Nanobody design against the head-tail adaptor of Palleronia aestuarii

A tryptophan on one strand of the target is the landmark of this site on the Palleronia aestuarii head-tail adaptor, with small and aliphatic residues before it and a proline-bearing loop nearby. All structures and outcomes here are computed predictions, untested by experiment.

Target: MKNVRLTRPLILERADRLPDGAGGFSETWEALGVLWADVAPRAGRQMAAPVATVSQMSYRIMVRGAPQSSPQRPVPGQRFRDGARVFHIRAVTEAAPLAHFLICFCDEEVAA

Starting nanobody: EVQLVESGGGLVQAGGSLRLSCVASGISSLSYKMAWYRQPPGNERDWVATITRDGIHYADSVKGRFTVSRDNAKNTLYLQMNSLEPEDTATYYCWDLKKEIWGQGTLVTVSS

Computed backbone of the complex, before any changes:
């Protein structure tokens, strides 16, 4: 059957809101750890029309499972970062009956 | 540039104990969020433990045997490893979650 190869190191990050000193807030991203992942694009889902200034791709990112209380467990609203590439986590589900892996459904962030 | 320096690795018999240290070089302090990872020979780095303001979290494979502590006066993070097994053989790295830097690692070999 398909081999899962968790060879790509990704930094898991959580959004954090901090006062910006001007009466508002800035969003920063706080690293929670490094997870080794299998990153696969979700081929076969094509957008009906191209977005002229926006390019997004859906991904399935698989990582080793972690306990619910673990800071290494991805949750929706967090993101993975790989250098300049950013993958926002939209959903997380357990993979296979053994539950030793998590599948993170992600959208890659569009560069502005 | 800040470097993390791990020390305390070595050869130990199964059932033995070892304490690893991680210090920041230069004028920088260790961040409040730190982690230990390990890389078994021929394998990827695996998460071992994370210490944050909210507590300390361990991978299931080391719970009850490994203890993380820190000494802020000495700017040092410790990993106490008890009841060592041959499967604990690895190069151990500390990781500063905020600065996103690794140490060079310290080798732990557990013989049967």
């Amino acid at each position: 059957m398909k081999n899962v190869r968790l060879t790509r190191p990704l930094i898991l990050e959580r959004a954090d809101r901090l006062p910006d000193g001007a009466g508002g807030f800035s969003e920063t991203w706080e690293a929670l750890g490094v997870l080794w992942a299998d990153v696969a694009p979700r081929a076969g889902r094509q957008m009906a029309a191209p977005v002229a200034t926006v390019s997004q791709m859906s991904y399935r990112i698989m990582v080793r499972g972690a306990p619910q209380s673990s800071p290494q467990r991805p949750v929706p609203g967090q993101r993975f970062r790989d250098g300049a590439r950013v993958f926002h986590i939209r959903a997380v589900t357990e993979a296979a009956p053994l539950a030793h892996f998590l599948i993170c459904f992600c959208d890659e962030e569009v560069a502005a | 540039e800040v470097q993390l320096v791990e020390s305390g690795g070595g050869l130990v018999q199964a059932g033995g104990s070892l304490r690893l240290s991680c210090v920041a070089s230069g004028i920088s302090s260790l961040s409040y969020k730190m982690a230990w990872y390990r890389q078994p020979p021929g394998n990827e780095r695996d998460w071992v433990a994370t210490i944050t303001r909210d507590g300390i979290h361990y991978a299931d494979s080391v719970k009850g045997r490994f203890t993380v502590s820190r000494d802020n006066a000495k700017n040092t993070l410790y990993l106490q490893m008890n009841s060592l097994e041959p499967e604990d053989t690895a190069t151990y790295y500390c990781w500063d979650l905020k600065k996103e830097i690794w140490g060079q690692g310290t080798l732990v070999t557990v013989s049967s």

Numbering is sequential along each chain and follows no antibody scheme. The nanobody's framework residues Tyr37, Glu44, Arg45 and Trp102 gather around target Trp36, while its Trp47 and CDR2 meet the loop at target Pro71. Each variant is built on the current lead, initially this starting design, and compared with it. Replacements are always in the binder.

The first variant combines Tyr32 to Phe and Lys33 to Thr in CDR1 with Glu100 to Arg in CDR3. Tyr32 grazes target Glu30, Lys33 forms a salt bridge with it, and Glu100 pairs with target Arg81. The variant ranks lower and has no reliable pose. Removing both salt bridges may be responsible.

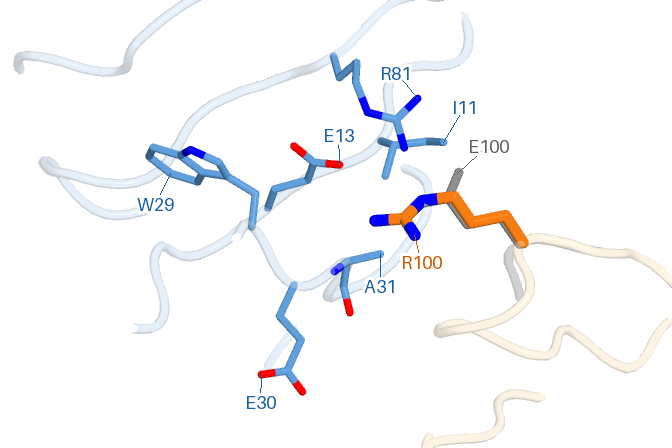
Glu100 to Arg is laid onto the earlier pose near target Glu13 and Arg81, with the old side chain gray, the new one orange and target residues blue. These views use one predicted model apiece and draw its polar contacts as dashes; some don't hold up in repeat predictions, and the text doesn't count them.

Next come Thr50 to Ser in CDR2, with Leu97 to Ile and Glu100 to Ile in CDR3. The old residues touch target Pro71, Leu32 and Arg81, respectively. The combination is predicted to impair binding, and its placement is uncertain, so no single cause emerges.

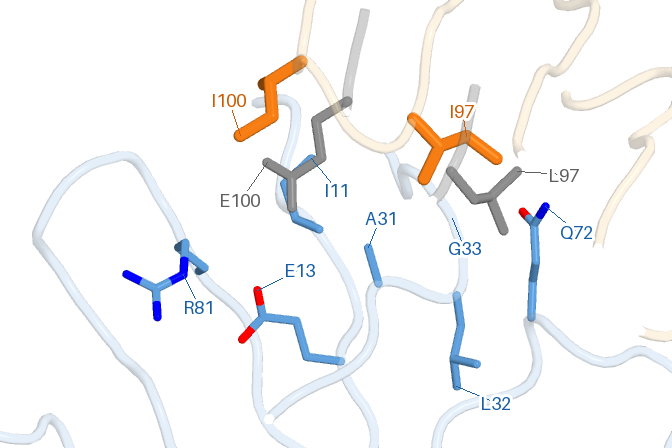
Leu97 to Ile and Glu100 to Ile are shown with target Ile11, Ala31, Leu32 and Arg81.

Thr50 to Phe, Trp95 to Tyr and Leu97 to Trp alter residues resting on target Pro71, Val34 and Leu32, respectively. This variant ranks lower, with no dependable pose. The larger side chains at 50 and 97 may crowd the interface.

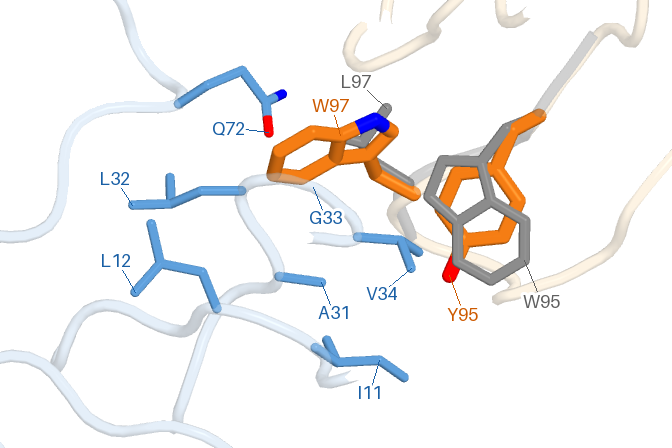
Leu97 to Trp and Trp95 to Tyr are laid onto the earlier pose beside target Ala31 through Val34.

Another variant joins Lys33 to His, Thr50 to Phe and His57 to Asn. Lys33 pairs with target Glu30, and the two CDR2 residues lie against target Pro71. It ranks lower and cannot be placed with confidence, perhaps because it disturbs both the charge pair and the fit around the proline.

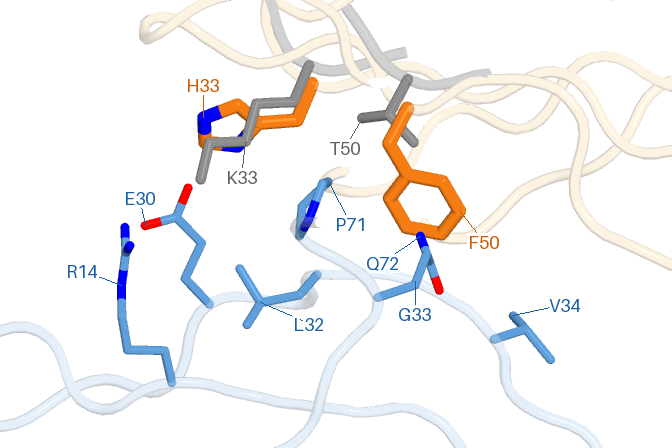
Thr50 to Phe and Lys33 to His are laid onto the earlier pose near target Glu30 and Pro71.

Thr50 to Ser and His57 to Phe change the same contacts with target Pro71, while Trp95 to Glu changes the one with target Val34. Predicted binding is impaired, and the pose is unresolved. Putting a carboxylate against a nonpolar valine is one plausible cost.

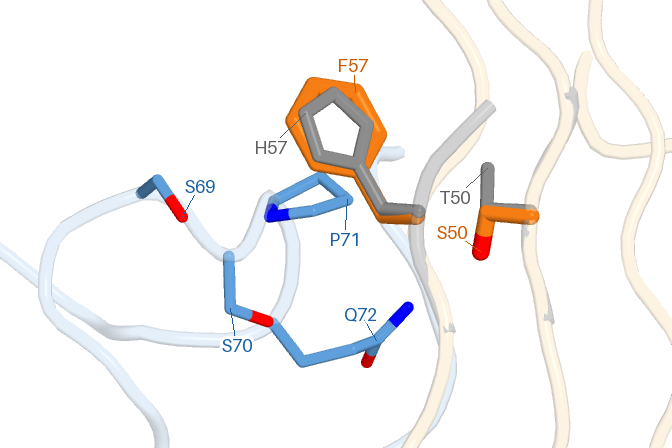
Thr50 to Ser and His57 to Phe are laid onto the earlier pose by target Pro71 and Gln72.

Tyr32 to Arg and Lys33 to Arg are then tried with Asp54 to Glu in CDR2. Tyr32 brushes target Glu30, Lys33 pairs with it, and Asp54 has no lasting contact. The variant ranks higher and becomes the current lead. Arg33 keeps the salt bridge, lies against Glu30 and hydrogen-bonds to the backbone of target Ala31. Glu54 forms a salt bridge with target Arg14, while Arg32 makes no stable contact. The longer reach at 33 and 54 may help, though neither is tested alone here.

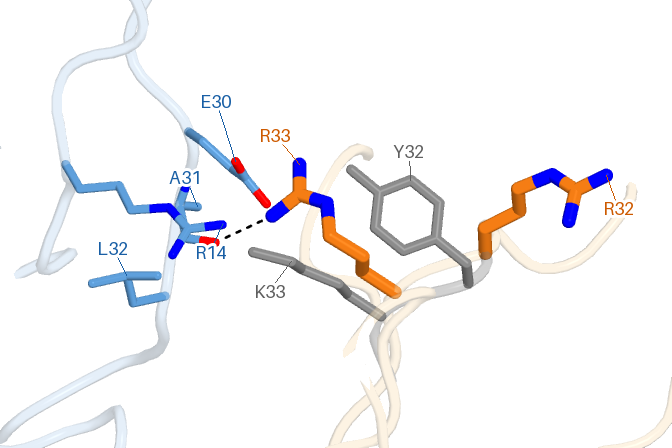
Lys33 to Arg and Tyr32 to Arg are shown with target Arg14, Glu30 and Ala31.

Glu100 to Leu, on its own, replaces a residue that pairs with target Arg81 but sits near the like charge of target Glu13. The ranking is essentially unchanged, and the lead stays. Leu100 meets target Ile11, and binder Trp95 gains contact with target Ala31 and Gly33, while binder Arg33 stops packing against target Glu30. Nonpolar contact seems to offset the lost salt bridge.

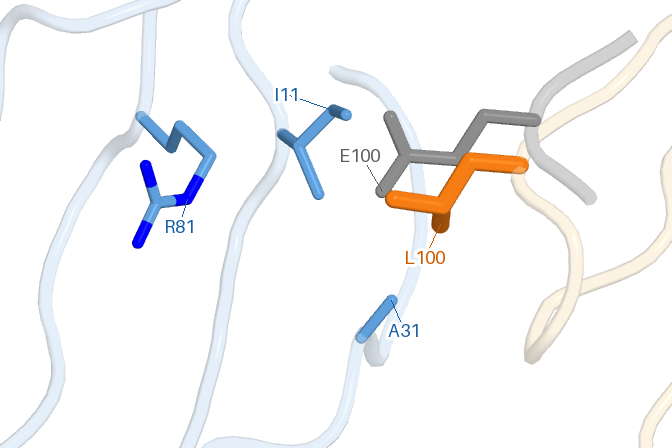
Glu100 to Leu is shown with target Ile11, Ala31 and Arg81.

Glu100 to Leu returns alongside Leu30 to Lys in CDR1 and Leu97 to Ala. Glu100 pairs with target Arg81, Leu30 has no regular partner, and Leu97 rests on target Leu32. The set is predicted to improve binding, and all three are carried forward. Ala97 touches target Ala31, Leu100 touches target Ile11, and Lys30 stays free. Binder Arg33 gives up its backbone hydrogen bond and settles against target Leu32, binder Thr50 gains contact with target Pro71, and binder Asp46 loses a salt bridge to target Arg64. Since Leu100 alone is neutral, the smaller residue at 97 may let the strand sit closer, but Lys30 could also contribute.

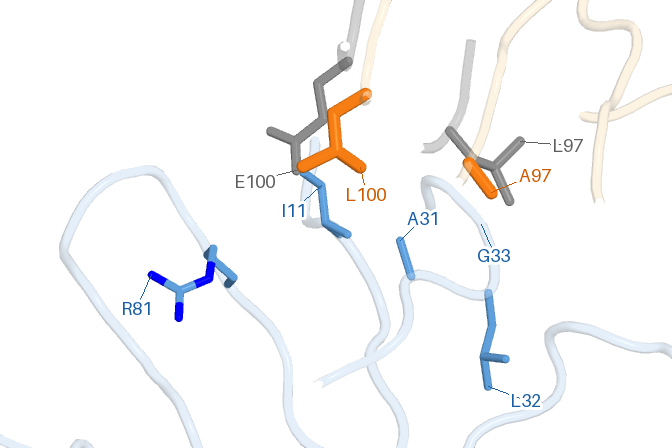
Glu100 to Leu and Leu97 to Ala are shown with target Ile11, Ala31 and Leu32.

Leu100 to Phe enlarges the side chain lying on target Ile11. It ranks lower. The ring touches both Ile11 and target Ala31, and binder Asp46 regains its salt bridge, so the contacts do not explain the decline.

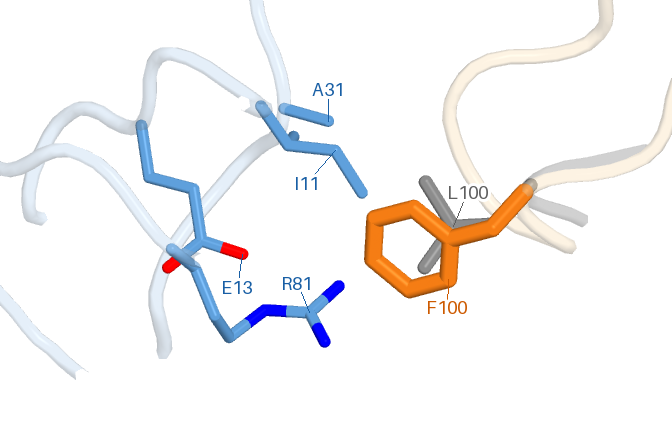
Leu100 to Phe is shown with target Ile11, Glu13, Ala31 and Arg81.

Arg33 to Lys, Thr50 to Ala and Ala97 to Leu come together. Arg33 touches target Leu32 and pairs with target Glu30, while Thr50 and Ala97 touch target Pro71 and Ala31. The variant ranks far lower, without a trustworthy pose. Two replacements restore starting residues, which may no longer suit the changed interface.

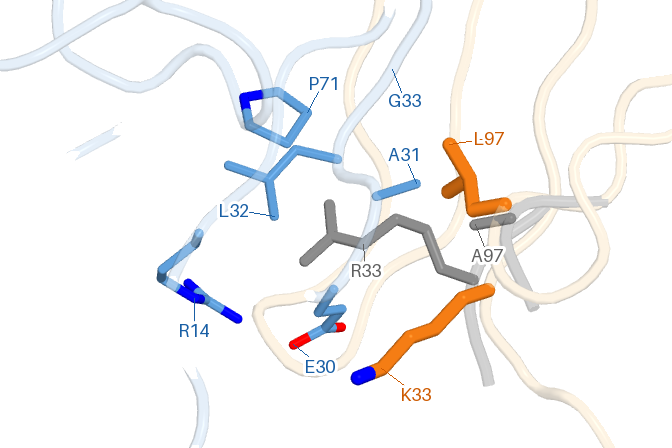
Arg33 to Lys and Ala97 to Leu are laid onto the earlier pose near target Glu30, Ala31 and Leu32.

Thr50 to His, Trp95 to Leu and Ala97 to Val follow. Thr50 meets target Pro71, Trp95 spans target Ala31 through Val34, and Ala97 meets target Ala31. Predicted binding is greatly impaired, and the pose moves. His50 hydrogen-bonds to target Gln72 and Val97 keeps Ala31, but Leu95 reaches only Val34. Binder Tyr37 loses its hydrogen bond to Gln72, and binder Trp47 leaves Pro71. Losing the broad indole face probably contributes.

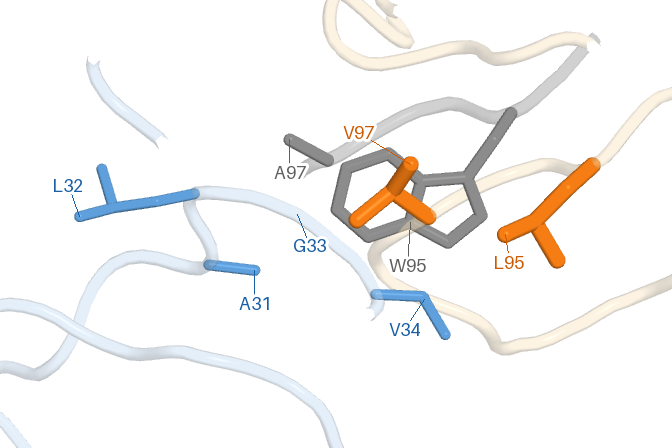
Trp95 to Leu and Ala97 to Val are shown against target Ala31 through Val34.

Arg33 to Trp, Thr50 to Gln and His57 to Glu replace a contact with target Glu30 and Leu32 and both CDR2 contacts with target Pro71. The result ranks far lower, with no settled pose. Bulk at 33 and extra polarity beside the proline are both possible causes.

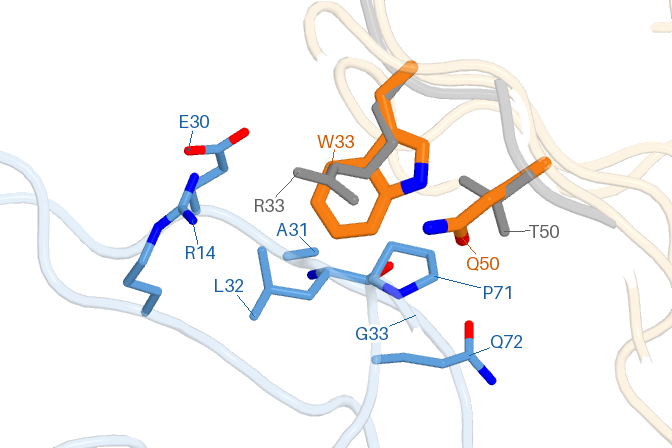
Arg33 to Trp and Thr50 to Gln are laid onto the earlier pose near target Leu32 and Pro71.

Ser29 to Ile changes a CDR1 residue with no persistent target contact. It ranks higher and joins the current lead. Ile29 also stays clear of the target, though binder Asp46 recovers its salt bridge with target Arg64. That pair also appears in the lower-ranking Phe100 variant, so it is an incomplete explanation, and an effect on CDR1 shape is possible.

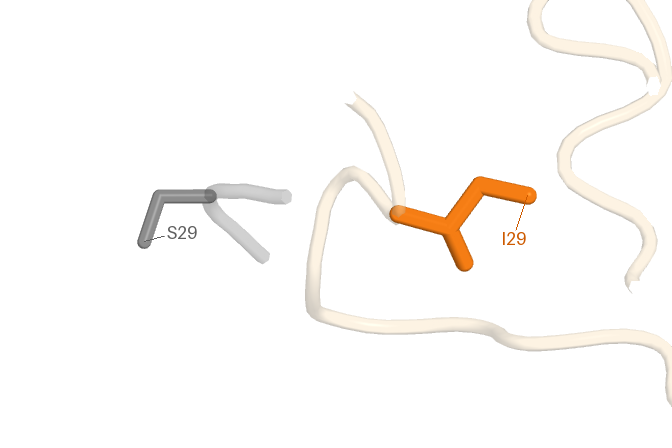
Ser29 to Ile is shown with the old binder laid onto the new pose and no target residue close enough to draw.

Ala97 to Asp puts a charge where a methyl group touches target Ala31. This single replacement is predicted to impair binding greatly, leaving no reliable pose. A carboxylate is probably costly to bury here, and nearby target Glu30 may repel it.

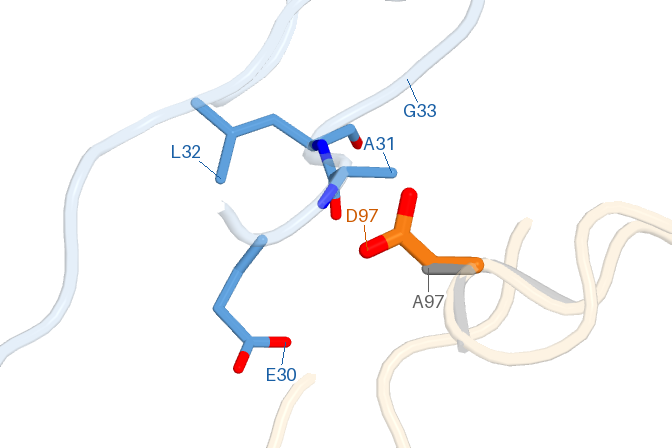
Ala97 to Asp is laid onto the earlier pose beside target Glu30, Ala31 and Leu32.

Arg33 to Glu, Thr50 to Val and His57 to Tyr are tried together. Arg33 lies on target Leu32 near target Arg14, and the others touch target Pro71. The variant ranks far lower and its placement is uncertain. Reversing the charge beside Arg14 might look attractive, but it also brings an acid near target Glu30.

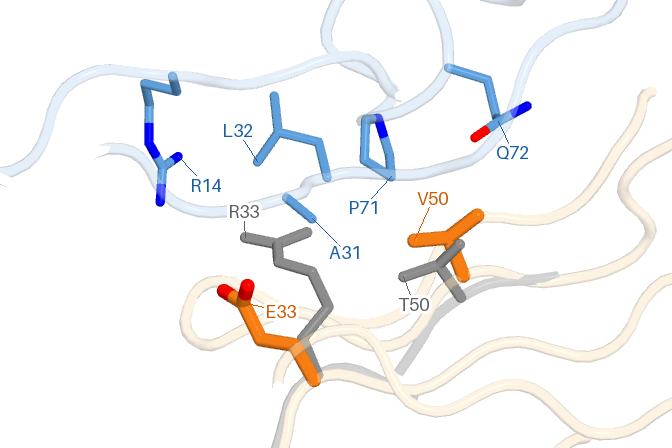
Arg33 to Glu and Thr50 to Val are laid onto the earlier pose near target Arg14, Leu32 and Pro71.

Ser28 to Thr adds a methyl group to a CDR1 residue with no consistent target contact. The ranking barely moves, and the lead keeps serine. Thr28 likewise finds no partner, which fits the neutral result.

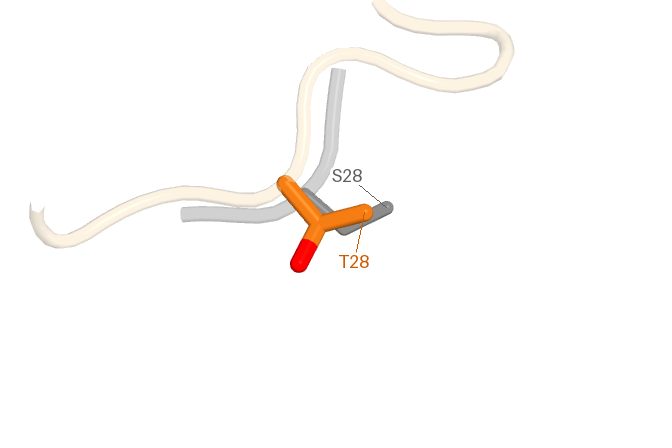
Ser28 to Thr is shown with no target residue close enough to draw.

Arg33 to Lys, now alone, keeps the charge of the residue resting on target Leu32. It ranks far lower. Lys33 gains a salt bridge to target Glu30 and a hydrogen bond to the backbone of target Ala31, but it leaves Leu32, while binder Thr50 and Ala97 lose their contacts with target Pro71 and Ala31. In this lead, arginine's flat guanidinium group seems to support packing that the new polar bonds cannot replace.

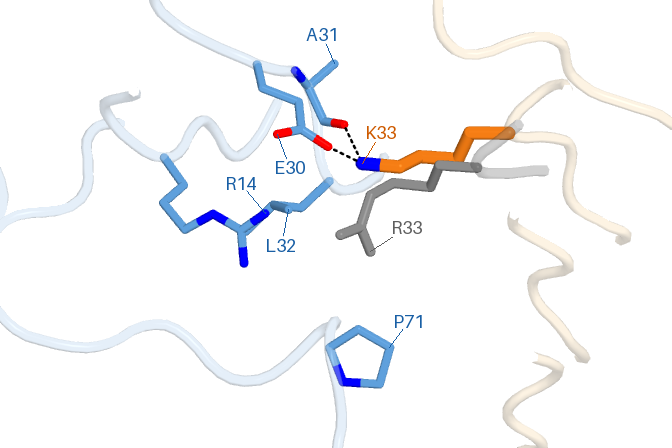
Arg33 to Lys is shown with target Arg14, Glu30, Ala31 and Leu32.

Arg33 to Glu is combined with Tyr58 to Asp in CDR2 and Leu100 to Ile. The old residues touch target Leu32, Pro67 (lightly) and Ile11, respectively. Predicted binding falls sharply, and no dependable pose emerges. Losing the arginine may be enough, though the other replacements are not isolated.

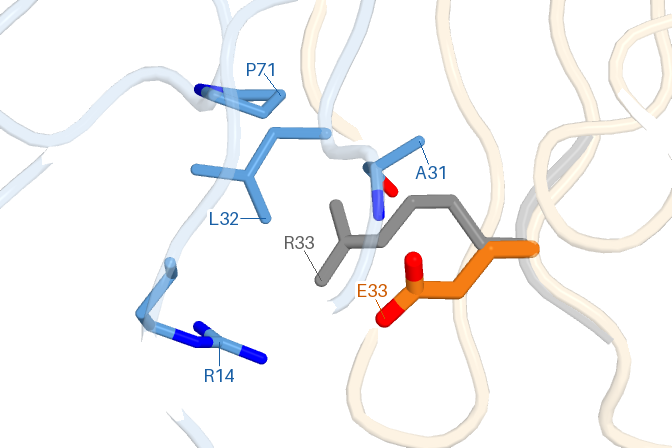
Arg33 to Glu is laid onto the earlier pose near target Arg14, Ala31 and Leu32.

Arg33 to Lys, Thr50 to Leu and Trp95 to Tyr alter contacts with target Leu32, Pro71 and the stretch from Ala31 to Val34. This variant ranks far lower, with its pose unresolved. Lys33 alone causes a large drop, so little can be concluded about the other two.

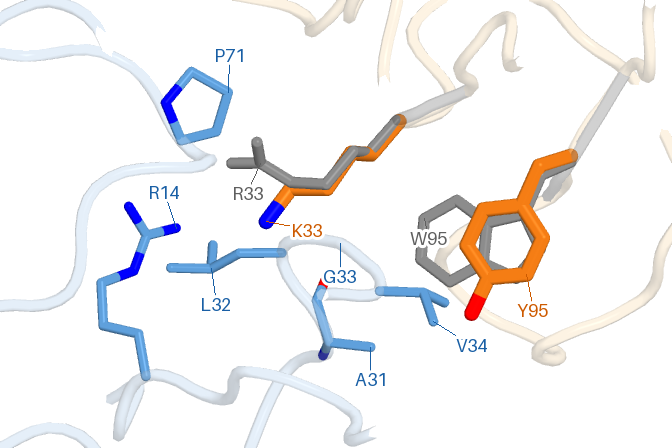
Trp95 to Tyr and Arg33 to Lys are laid onto the earlier pose beside target Ala31 through Val34.

The best design is the lead completed by Ser29 to Ile. It carries Ile29, Lys30, Arg32, Arg33, Glu54, Ala97 and Leu100, ranks far higher than the start, and has a confidently predicted interface.

Final nanobody: EVQLVESGGGLVQAGGSLRLSCVASGISIKSRRMAWYRQPPGNERDWVATITREGIHYADSVKGRFTVSRDNAKNTLYLQMNSLEPEDTATYYCWDAKKLIWGQGTLVTVSS

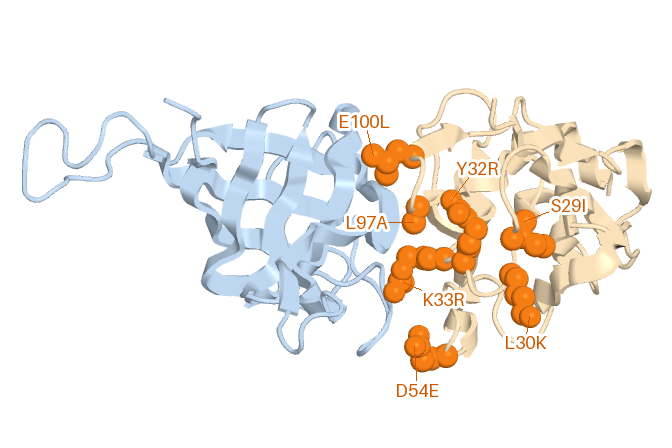
The whole final complex shows the target pale blue, the binder pale orange and side chains that differ from the start as orange spheres.

The predictions favor close, largely nonpolar coverage of the target strand from Ala31 to Trp36. Binder Tyr37 and Trp102 cover target Val34 and Trp36, Tyr37 hydrogen-bonds to the Val34 backbone, and binder Glu44 and Arg45 flank Trp36. These framework positions are never varied. Along the strand, the favored binder side chains are arginine at 33 against target Leu32, a broad tryptophan at 95, a small uncharged residue at 97, and leucine at 100 against target Ile11. Isoleucine at binder 29 is favored without any direct contact.

At target Pro71, the predictions favor keeping binder Trp47, Thr50 and His57. Every variant changing 50, 57 or 95 ranks lower, though always with other replacements present, and Trp47 is untested. The clearest choices to avoid in the binder are lysine at 33, aspartate at 97 and, less severely, phenylalanine at 100. An added salt bridge is not enough to improve predicted binding when packing on the strand and the proline loop is lost.